Substitutions in a minibinder against a PemK/MazF family toxin

The target is a type II toxin-antitoxin system PemK/MazF family toxin from Nitrobacteraceae.

Target sequence: MAPPFRRGDMVWSYFPFAETPDIPARTRHAAIIIGAFSAIDASKMLGHQAPAYGAAVAVYTSSQVRKFGDSLPIGIIQVPLDRARQNKNSSAFFIDTRVRAYLPIHKGYFPDLDTPDHGLIASIDPGLFRRVMEEFARVNERAREQIVTVGPLRPR

Starting binder sequence: MEELKKRLKNLKKEYERKEEKAKSEDEKDKYGRAINFIIFGLMQVPAGDEKEAKRFLKIALEIVAE

The predicted pose of the binder on its target:
């Protein structure tokens, strides 16, 4: 069974906090899917038995663009207002490729899963997705100590 | 590691073309699944994790092979 998300989808989720990485957050947060796996493929990706639901790997986003000054850390992409509008956002946002979630694909983490659009905000354009994956790779290479991984399916 | 990276990149391009040309939903799904693993394999290359990159490559090849 194919997962309802595709790489590049921006989706509402209960993206966990670093302090409680095994527990869904109490409020919805937009996240960008970098990989979505059926239950069978999720087991292969994780290297152990996965939940029956499948798995999504996602990166953090936030509309709190004031958090960063003129110098952006490796892994941060600021999306200006003009580009944000294709994601049905009324404001600029940033993508933090250092903050990553490994989530089961069920209603506990994706509250709108059973709706027709599964909580899809937008599919980000391919150029932006390429930048996300490039920054993700740069973090892995040059800033690995800054990675924060959350979600009950995360590598331990 | 440079050879593994080239192989992953070439395979990604090949599978993207095959996914686009696929005539059935099952065949399209097969290549899309394989591409997921190739992307994750490519993500291991900057980290220097050759073992994990090879693992994801193997999975992608197995998906396409049946």
């Amino acid at each position: 069974m194919a997962p309802p998300f595709r790489r590049g989808d921006m989706v509402w989720s209960y993206f966990p906090f670093a302090e409680t990485p095994d527990i869904p957050a109490r409020t919805r947060h937009a996240a960008i899917i970098i990989g979505a796996f059926s239950a069978i493929d999720a087991s292969k990706m994780l290297g152990h038995q996965a939940p029956a639901y499948g798995a999504a790997v996602a990166v953090y986003t936030s509309s709190q663009v004031r958090k960063f000054g003129d110098s952006l850390p490796i892994g941060i992409i600021q999306v200006p207002l003009d580009r944000a509008r294709q994601n049905k956002n009324s404001s600029a946002f940033f993508i933090d490729t250092r903050v990553r979630a490994y989530l089961p694909i069920h209603k506990g983490y994706f509250p709108d899963l059973d709706t027709p659009d599964h909580g899809l905000i937008a599919s980000i354009d391919p150029g932006l997705f390429r930048r996300v994956m490039e920054e993700f790779a740069r973090v892995n290479e040059r800033a690995r100590e800054q990675i924060v991984t959350v979600g009950p399916l995360r590598p331990r | 590691m440079e050879e593994l990276k080239k192989r992953l990149k070439n395979l990604k391009k090949e599978y993207e073309r095959k996914e686009e040309k696929a005539k059935s939903e099952d065949e399209k799904d097969k290549y899309g699944r394989a591409i997921n693993f190739i992307i994750f394999g490519l993500m291991q290359v900057p980290a220097g994790d050759e073992k994990e990159a090879k693992r994801f490559l193997k999975i992608a090849l197995e998906i396409v092979a049946e």

Every structure and binding outcome here is a prediction from a modeled interface, not a measurement.

1. What happens when the binder's second helix takes the substitution Phe37 to Met? The variant is a poorer predicted binder than the starting design, which remains the running best. The binder's Phe37 rests against the target's Phe37, Asp41, Lys44 and Met45. Methionine keeps most of these contacts but loses Lys44, and the binder's Gly32 and Ile35 let go of target Arg7. A flexible chain probably fills this site less well than a broad, rigid ring.

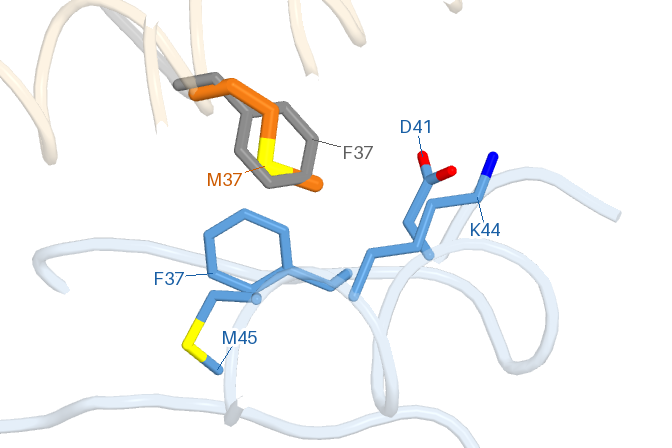
Binder Phe37 to Met, with the old side chain in gray, the new one in orange, and target Phe37, Asp41, Lys44 and Met45 in blue. Each close-up shows one of several predicted models, with close polar atoms joined by dashes; the discussion ignores those that don't recur across predictions.

2. How does Phe56 to Leu, in the binder's third helix, compare? Predicted binding is about the same, and the running best stays. The phenylalanine lies against target Met45, whereas leucine only grazes it, which suggests that close packing from this position adds little.

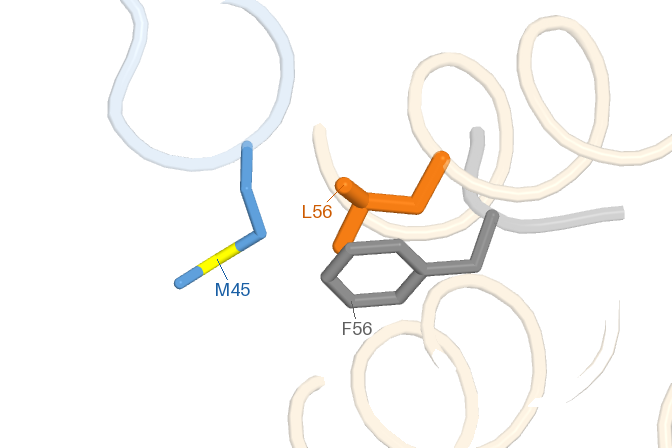
Binder Phe56 to Leu, beside target Met45.

3. What does Arg33 to Lys do in the binder's second helix? The design is expected to be a far weaker binder, so arginine stays. Arg33 forms a salt bridge with target Asp41, despite sitting near the positive charge of target Lys44. With lysine, the binder cannot be placed reliably on the target. Positive charge alone appears insufficient, and arginine's longer reach or its flat, hydrogen-bonding tip may be what matters.

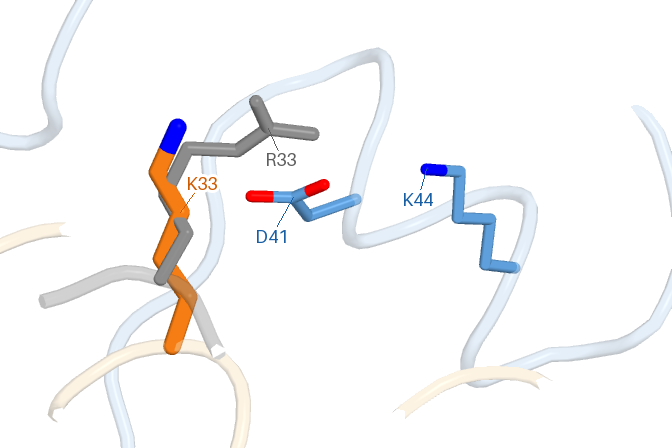
Binder Arg33 to Lys, with target Asp41 and Lys44.

4. How does the binder fare with Phe37 to Ala? It becomes a much poorer predicted binder, and the substitution is dropped. No dependable model of the complex emerges, so the new contacts are unknown. A methyl group presumably leaves bare most of the surface that the ring covers around target Phe37 and Met45.

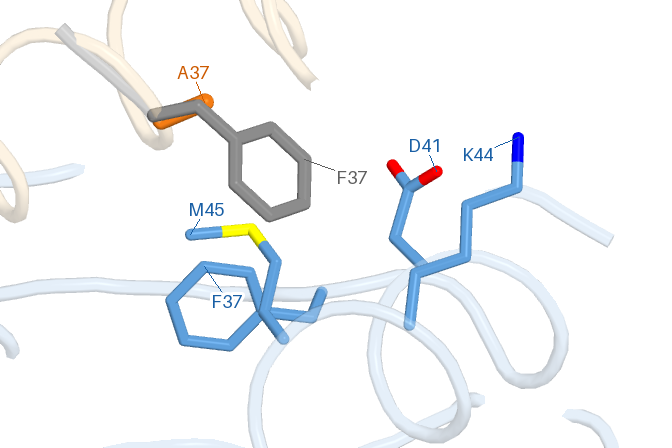
Binder Phe37 to Ala, among target Phe37, Asp41, Lys44 and Met45.

5. What follows from changing the binder's Arg33 to Gln? A far weaker binder is expected, leaving the starting design as the running best. Glutamine can make hydrogen bonds but has no charge for a salt bridge with target Asp41, and the binder's placement becomes uncertain. Any relief from repulsion by target Lys44 seems too small to make up for losing arginine.

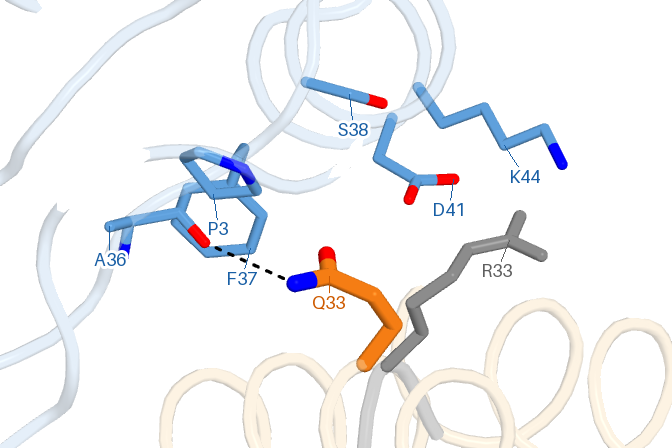
Binder Arg33 to Gln, with target residues including Ala36, Phe37, Asp41 and Lys44.

6. What if Phe37 to Arg and Ala47 to Lys enter the binder's second helix together? The pair makes a much poorer predicted binder and is set aside. In the running best, binder Phe37 covers the patch around target Met45, and the backbone of Ala47 hydrogen-bonds to target Arg144. The variant has no trustworthy bound arrangement to compare. Putting a charge on a largely nonpolar patch is a plausible cause, though this round cannot separate the two substitutions.

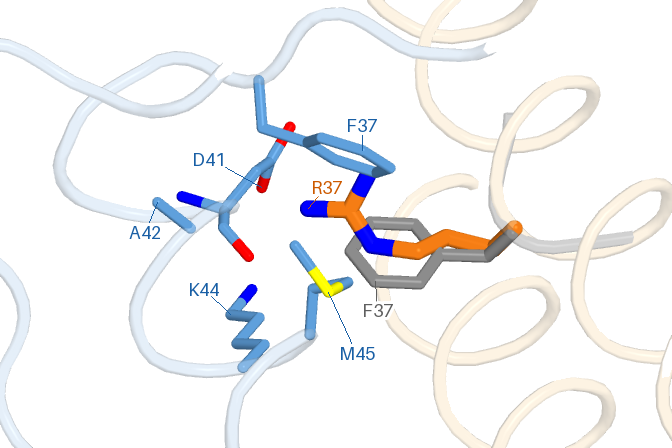
Binder Phe37 to Arg, overlaid on the earlier design's pose, with target Phe37, Asp41, Ala42, Lys44 and Met45.

7. How do Ile35 to Ser and Pro46 to Ile, both in the binder's second helix, work out? This variant is expected to be a weaker binder, and neither substitution is kept. Ile35 leans on target Arg7 and Pro46 on target Glu141, while their replacements only brush those residues. Serine may offer too little nonpolar surface, and branched isoleucine may fit awkwardly. Either or both could account for the decline.

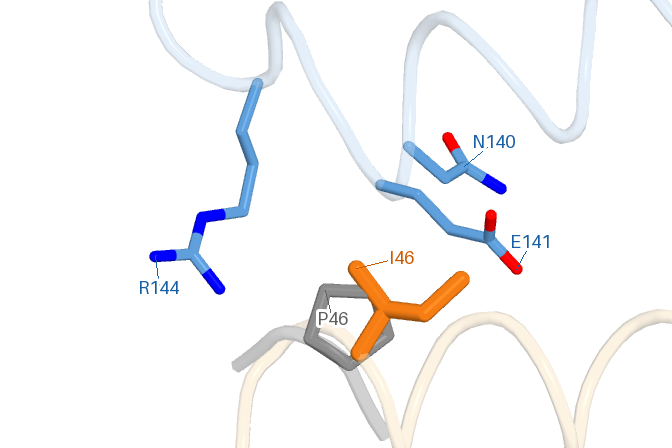
Binder Pro46 to Ile, with the old binder overlaid on the new pose beside target Asn140, Glu141 and Arg144.

8. What comes of pairing Arg33 to Val with Phe40 to Tyr in the same helix? The result is a far poorer predicted binder, and the running best is unchanged. Valine cannot form the salt bridge to target Asp41. Tyrosine adds a hydroxyl to a ring that sits against target Ile34, Gly35, Phe37 and Val57. The modeled complex is too uncertain to show new contacts, and since replacing Arg33 alone is so costly in rounds 3 and 5, little can be inferred about tyrosine.

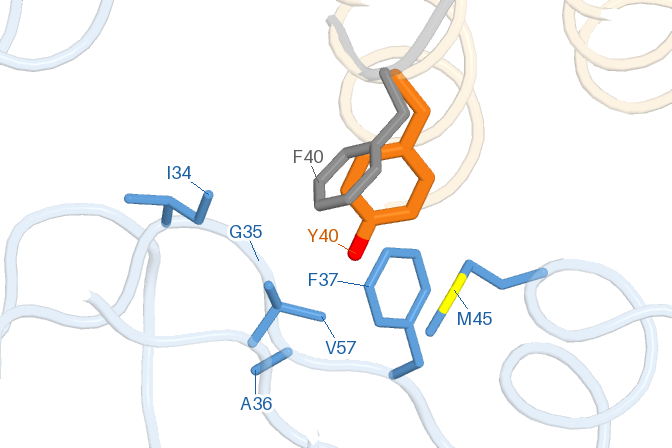
Binder Phe40 to Tyr, overlaid on the earlier design's pose, with target residues including Ile34, Gly35, Phe37 and Val57.

9. Where does Pro46 to Asn leave the binder? It is expected to be weaker, so the substitution is not carried forward. Proline's contact with target Glu141 gives way to packing and a backbone hydrogen bond with target Arg144. Elsewhere, binder Lys9 and Glu25 gain salt bridges to target Glu141 and Arg6, respectively, and binder Ile39 meets target Phe136. Hydrogen bonds from binder Gly32 to target Arg7 and from binder Arg55 to target Met45 disappear. This mix of gains and losses does not clearly explain the outcome.

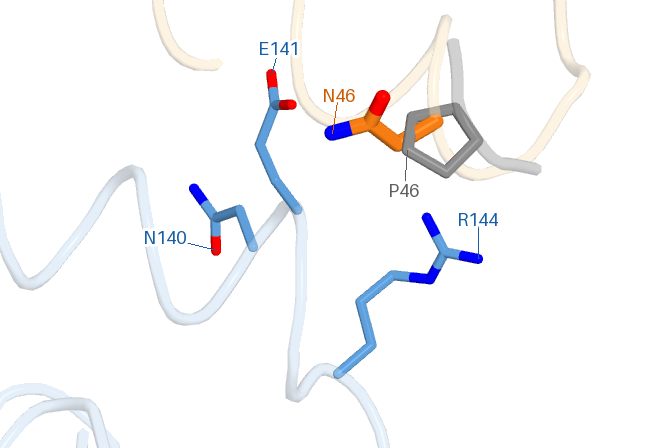
Binder Pro46 to Asn, with the old binder overlaid on the new pose near target Asn140, Glu141 and Arg144.

10. What is the effect of Phe37 to Val in the binder? Valine gives a poorer predicted binder, and phenylalanine stays. The shorter side chain still reaches target Met45 but loses the target's Phe37, Asp41 and Lys44. Binder Ile59 also comes into contact with Met45, apparently without making up the difference. Being hydrophobic does not seem to be enough at position 37.

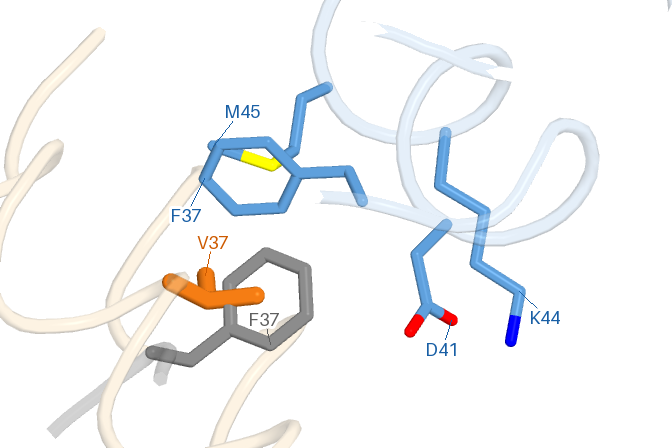
Binder Phe37 to Val, with target Phe37, Asp41, Lys44 and Met45.

11. How does the binder respond to Pro46 to Ala? It is expected to be a stronger binder and becomes the running best. Where proline meets only target Glu141, alanine nestles against Ala137, Asn140 and Glu141, and the neighboring binder Ala47 gains contact with Asn140. Alanine is small and favors a helical backbone, which may let this stretch settle against the target in a way that proline, asparagine and isoleucine do not.

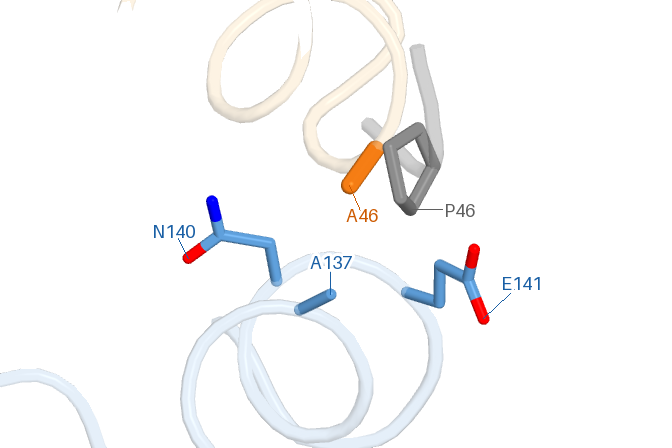
Binder Pro46 to Ala, beside target Ala137, Asn140 and Glu141.

12. With Ala46 in place, what do Lys21 to Asn in the binder's first helix and Ala47 to Lys in its second do? Together they give a better predicted binder, and both join the running best. Position 21 has no lasting target contact before or after. Lys47 lies along target Arg144, replacing alanine's backbone hydrogen bond to that residue and its contact with Asn140. Salt bridges appear from binder Lys5 to target Glu141 and from binder Glu19 to target Arg7. Binder Ile39 trades target Arg7 for Met133, while binder Phe40 loses target Ile34 and Gly35. The new charge pairs may explain the gain, but neither substitution can be credited alone.

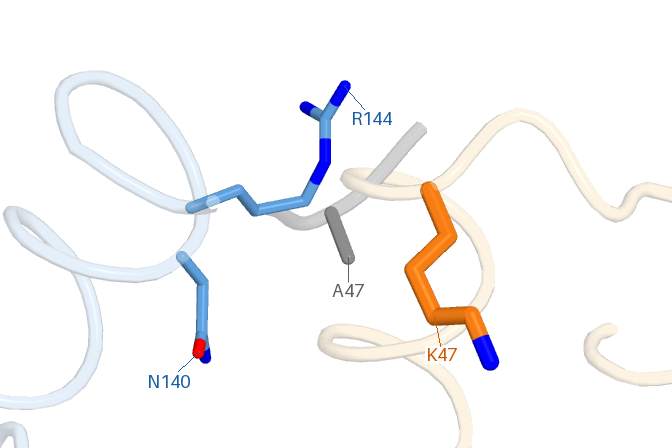
Binder Ala47 to Lys, with target Asn140 and Arg144.

13. What happens with Arg33 to Gln plus Met43 to Gly in the binder's second helix? A much weaker binder is expected, and both are discarded. The binder shifts on the target, and Gln33 touches target Phe37 and hydrogen-bonds to the backbone of Ala36 in place of the salt bridge to Asp41. Gly43 gives up methionine's contact with target Phe136 and only skims Asn140. Binder Asn36 moves its hydrogen bond from the backbone of target Ala36 to that of Ile34, and the binder's Lys5 salt bridge breaks. The result fits the earlier costs of replacing Arg33, though glycine may also loosen the helix.

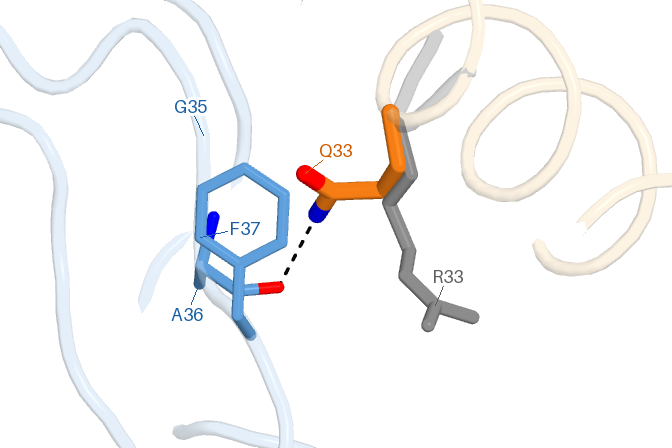
Binder Arg33 to Gln, with the old binder overlaid on the new pose beside target Gly35, Ala36 and Phe37.

14. How does the binder substitution Phe37 to Ile compare with the running best? It yields a far poorer predicted binder and is not kept. Isoleucine holds on to target Phe37 and Met45 but misses Asp41 and Lys44. Binder Met43 gains target Tyr102, while binder Ala46 loses target Glu141. Every replacement tried at position 37 falls short, suggesting that the site suits the breadth and flatness of an aromatic ring.

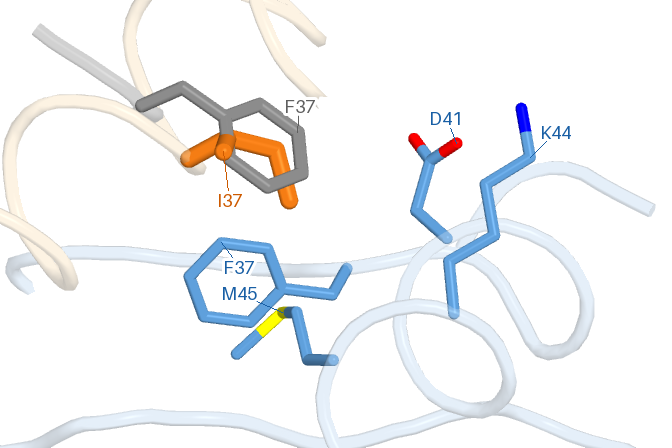
Binder Phe37 to Ile, among target Phe37, Asp41, Lys44 and Met45.

15. What does Lys5 to Ala do in the binder's first helix? The variant is expected to be a weaker binder, so lysine is retained. Its salt bridge with target Glu141 vanishes, and alanine makes no stable contact in its place. Binder Ala46 also loses a backbone hydrogen bond to target Arg144, and binder Phe40 exchanges target Tyr102 for Ile34. The charge pair probably contributes, even from outside the main binding helix.

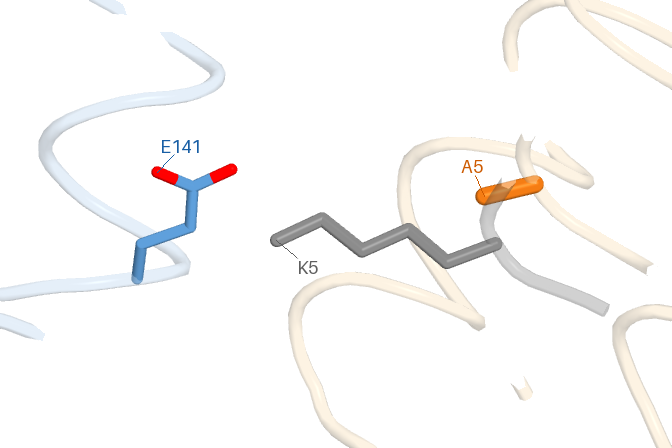
Binder Lys5 to Ala, beside target Glu141.

16. What results from Gly32 to Tyr together with Met43 to Ala in the binder's second helix? The design is a comparable predicted binder, and the running best stands. Tyr32 keeps glycine's backbone hydrogen bond to target Arg7, adds a hydrogen bond to that residue's backbone, and lies against Arg6 and Arg7. Binder Glu19 also gains a salt bridge to target Arg6. Ala43, however, loses target Phe136 and scarcely reaches Asn140. A gain at one position may offset a loss at the other, or both may matter little.

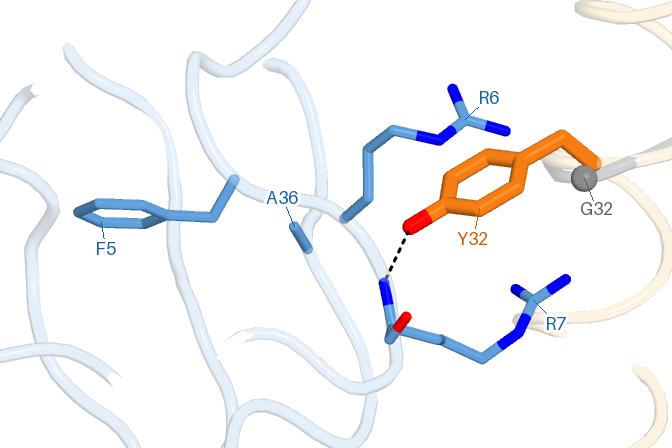
Binder Gly32 to Tyr, with target Phe5, Arg6, Arg7 and Ala36.

17. How do Asp29 to Ser and Ile35 to Val, in the same helix, affect the design? It is expected to bind about as well as the running best, and neither is adopted. Position 29 makes no persistent target contact with either side chain. Val35 rests on target Arg7 just as isoleucine does, so a slightly smaller nonpolar group appears adequate there.

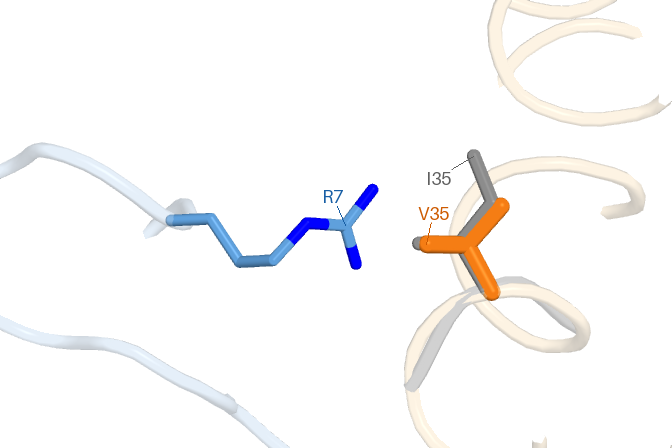
Binder Ile35 to Val, next to target Arg7.

18. What follows from Phe40 to Val in the binder's second helix? Valine makes a better predicted binder, which becomes the running best. The ring touches target Phe37, Val57 and Tyr102, whereas valine keeps only Phe37. Elsewhere, binder Lys5 adds packing against target Glu141 and binder Lys9 forms a salt bridge to it, while binder Ala46 loses that contact. Binder Asn36 also meets target Gly35. Since the new contacts lie away from position 40, the smaller side chain may help by letting the rest of the binder seat differently.

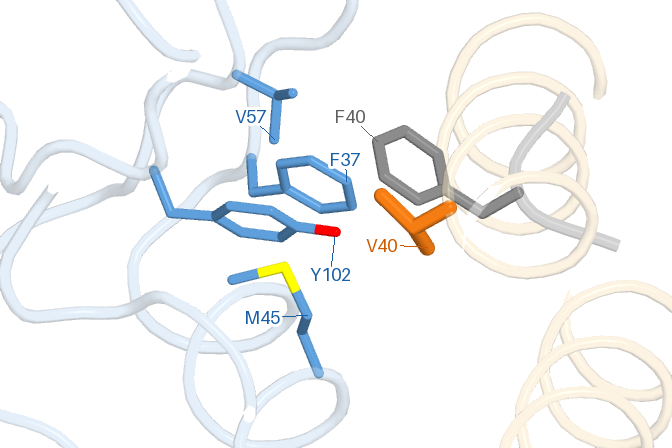
Binder Phe40 to Val, with target Phe37, Met45, Val57 and Tyr102.

The best design overall comes from round 18 and carries Lys21 to Asn, Phe40 to Val, Pro46 to Ala and Ala47 to Lys. It is expected to be a far stronger binder than the starting design, and its interface is modeled with confidence.

Final binder sequence: MEELKKRLKNLKKEYERKEENAKSEDEKDKYGRAINFIIVGLMQVAKGDEKEAKRFLKIALEIVAE

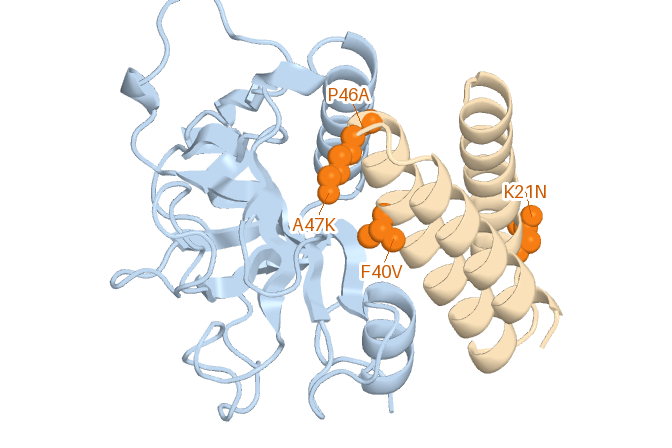
The whole final complex, with the target in pale blue, the binder in pale orange, and side chains that differ from the start as orange spheres.

Against this target, the predictions favor a binder anchored by Arg33 and Phe37 on its second helix. The arginine pairs with target Asp41, and the aromatic ring spans target Phe37, Asp41, Lys44 and Met45. In the final model, binder Asn36 hydrogen-bonds to target Arg7 and the backbone of Ala36, while binder Ile39 and Met43 cover the surface around target Phe136, though none of these three is varied alone.

Around that anchor, the predictions prefer modest nonpolar side chains on the binder: valine at 40, alanine at 46, and isoleucine or valine at 35. They also favor complementary charges on the first helix, with Lys5 and Lys9 facing target Glu141 and Glu19 facing target Arg7, of which only Lys5 is tested directly. Binder Asn21 and Lys47 are favored as a pair, with the lysine hydrogen-bonding to the backbone of target Pro155 in the final model. Binder positions 29 and 56 tolerate the substitutions tried. The predictions argue against replacing Arg33, even with lysine, against exchanging the ring at 37 for an aliphatic side chain, and against asparagine, and possibly isoleucine, at 46.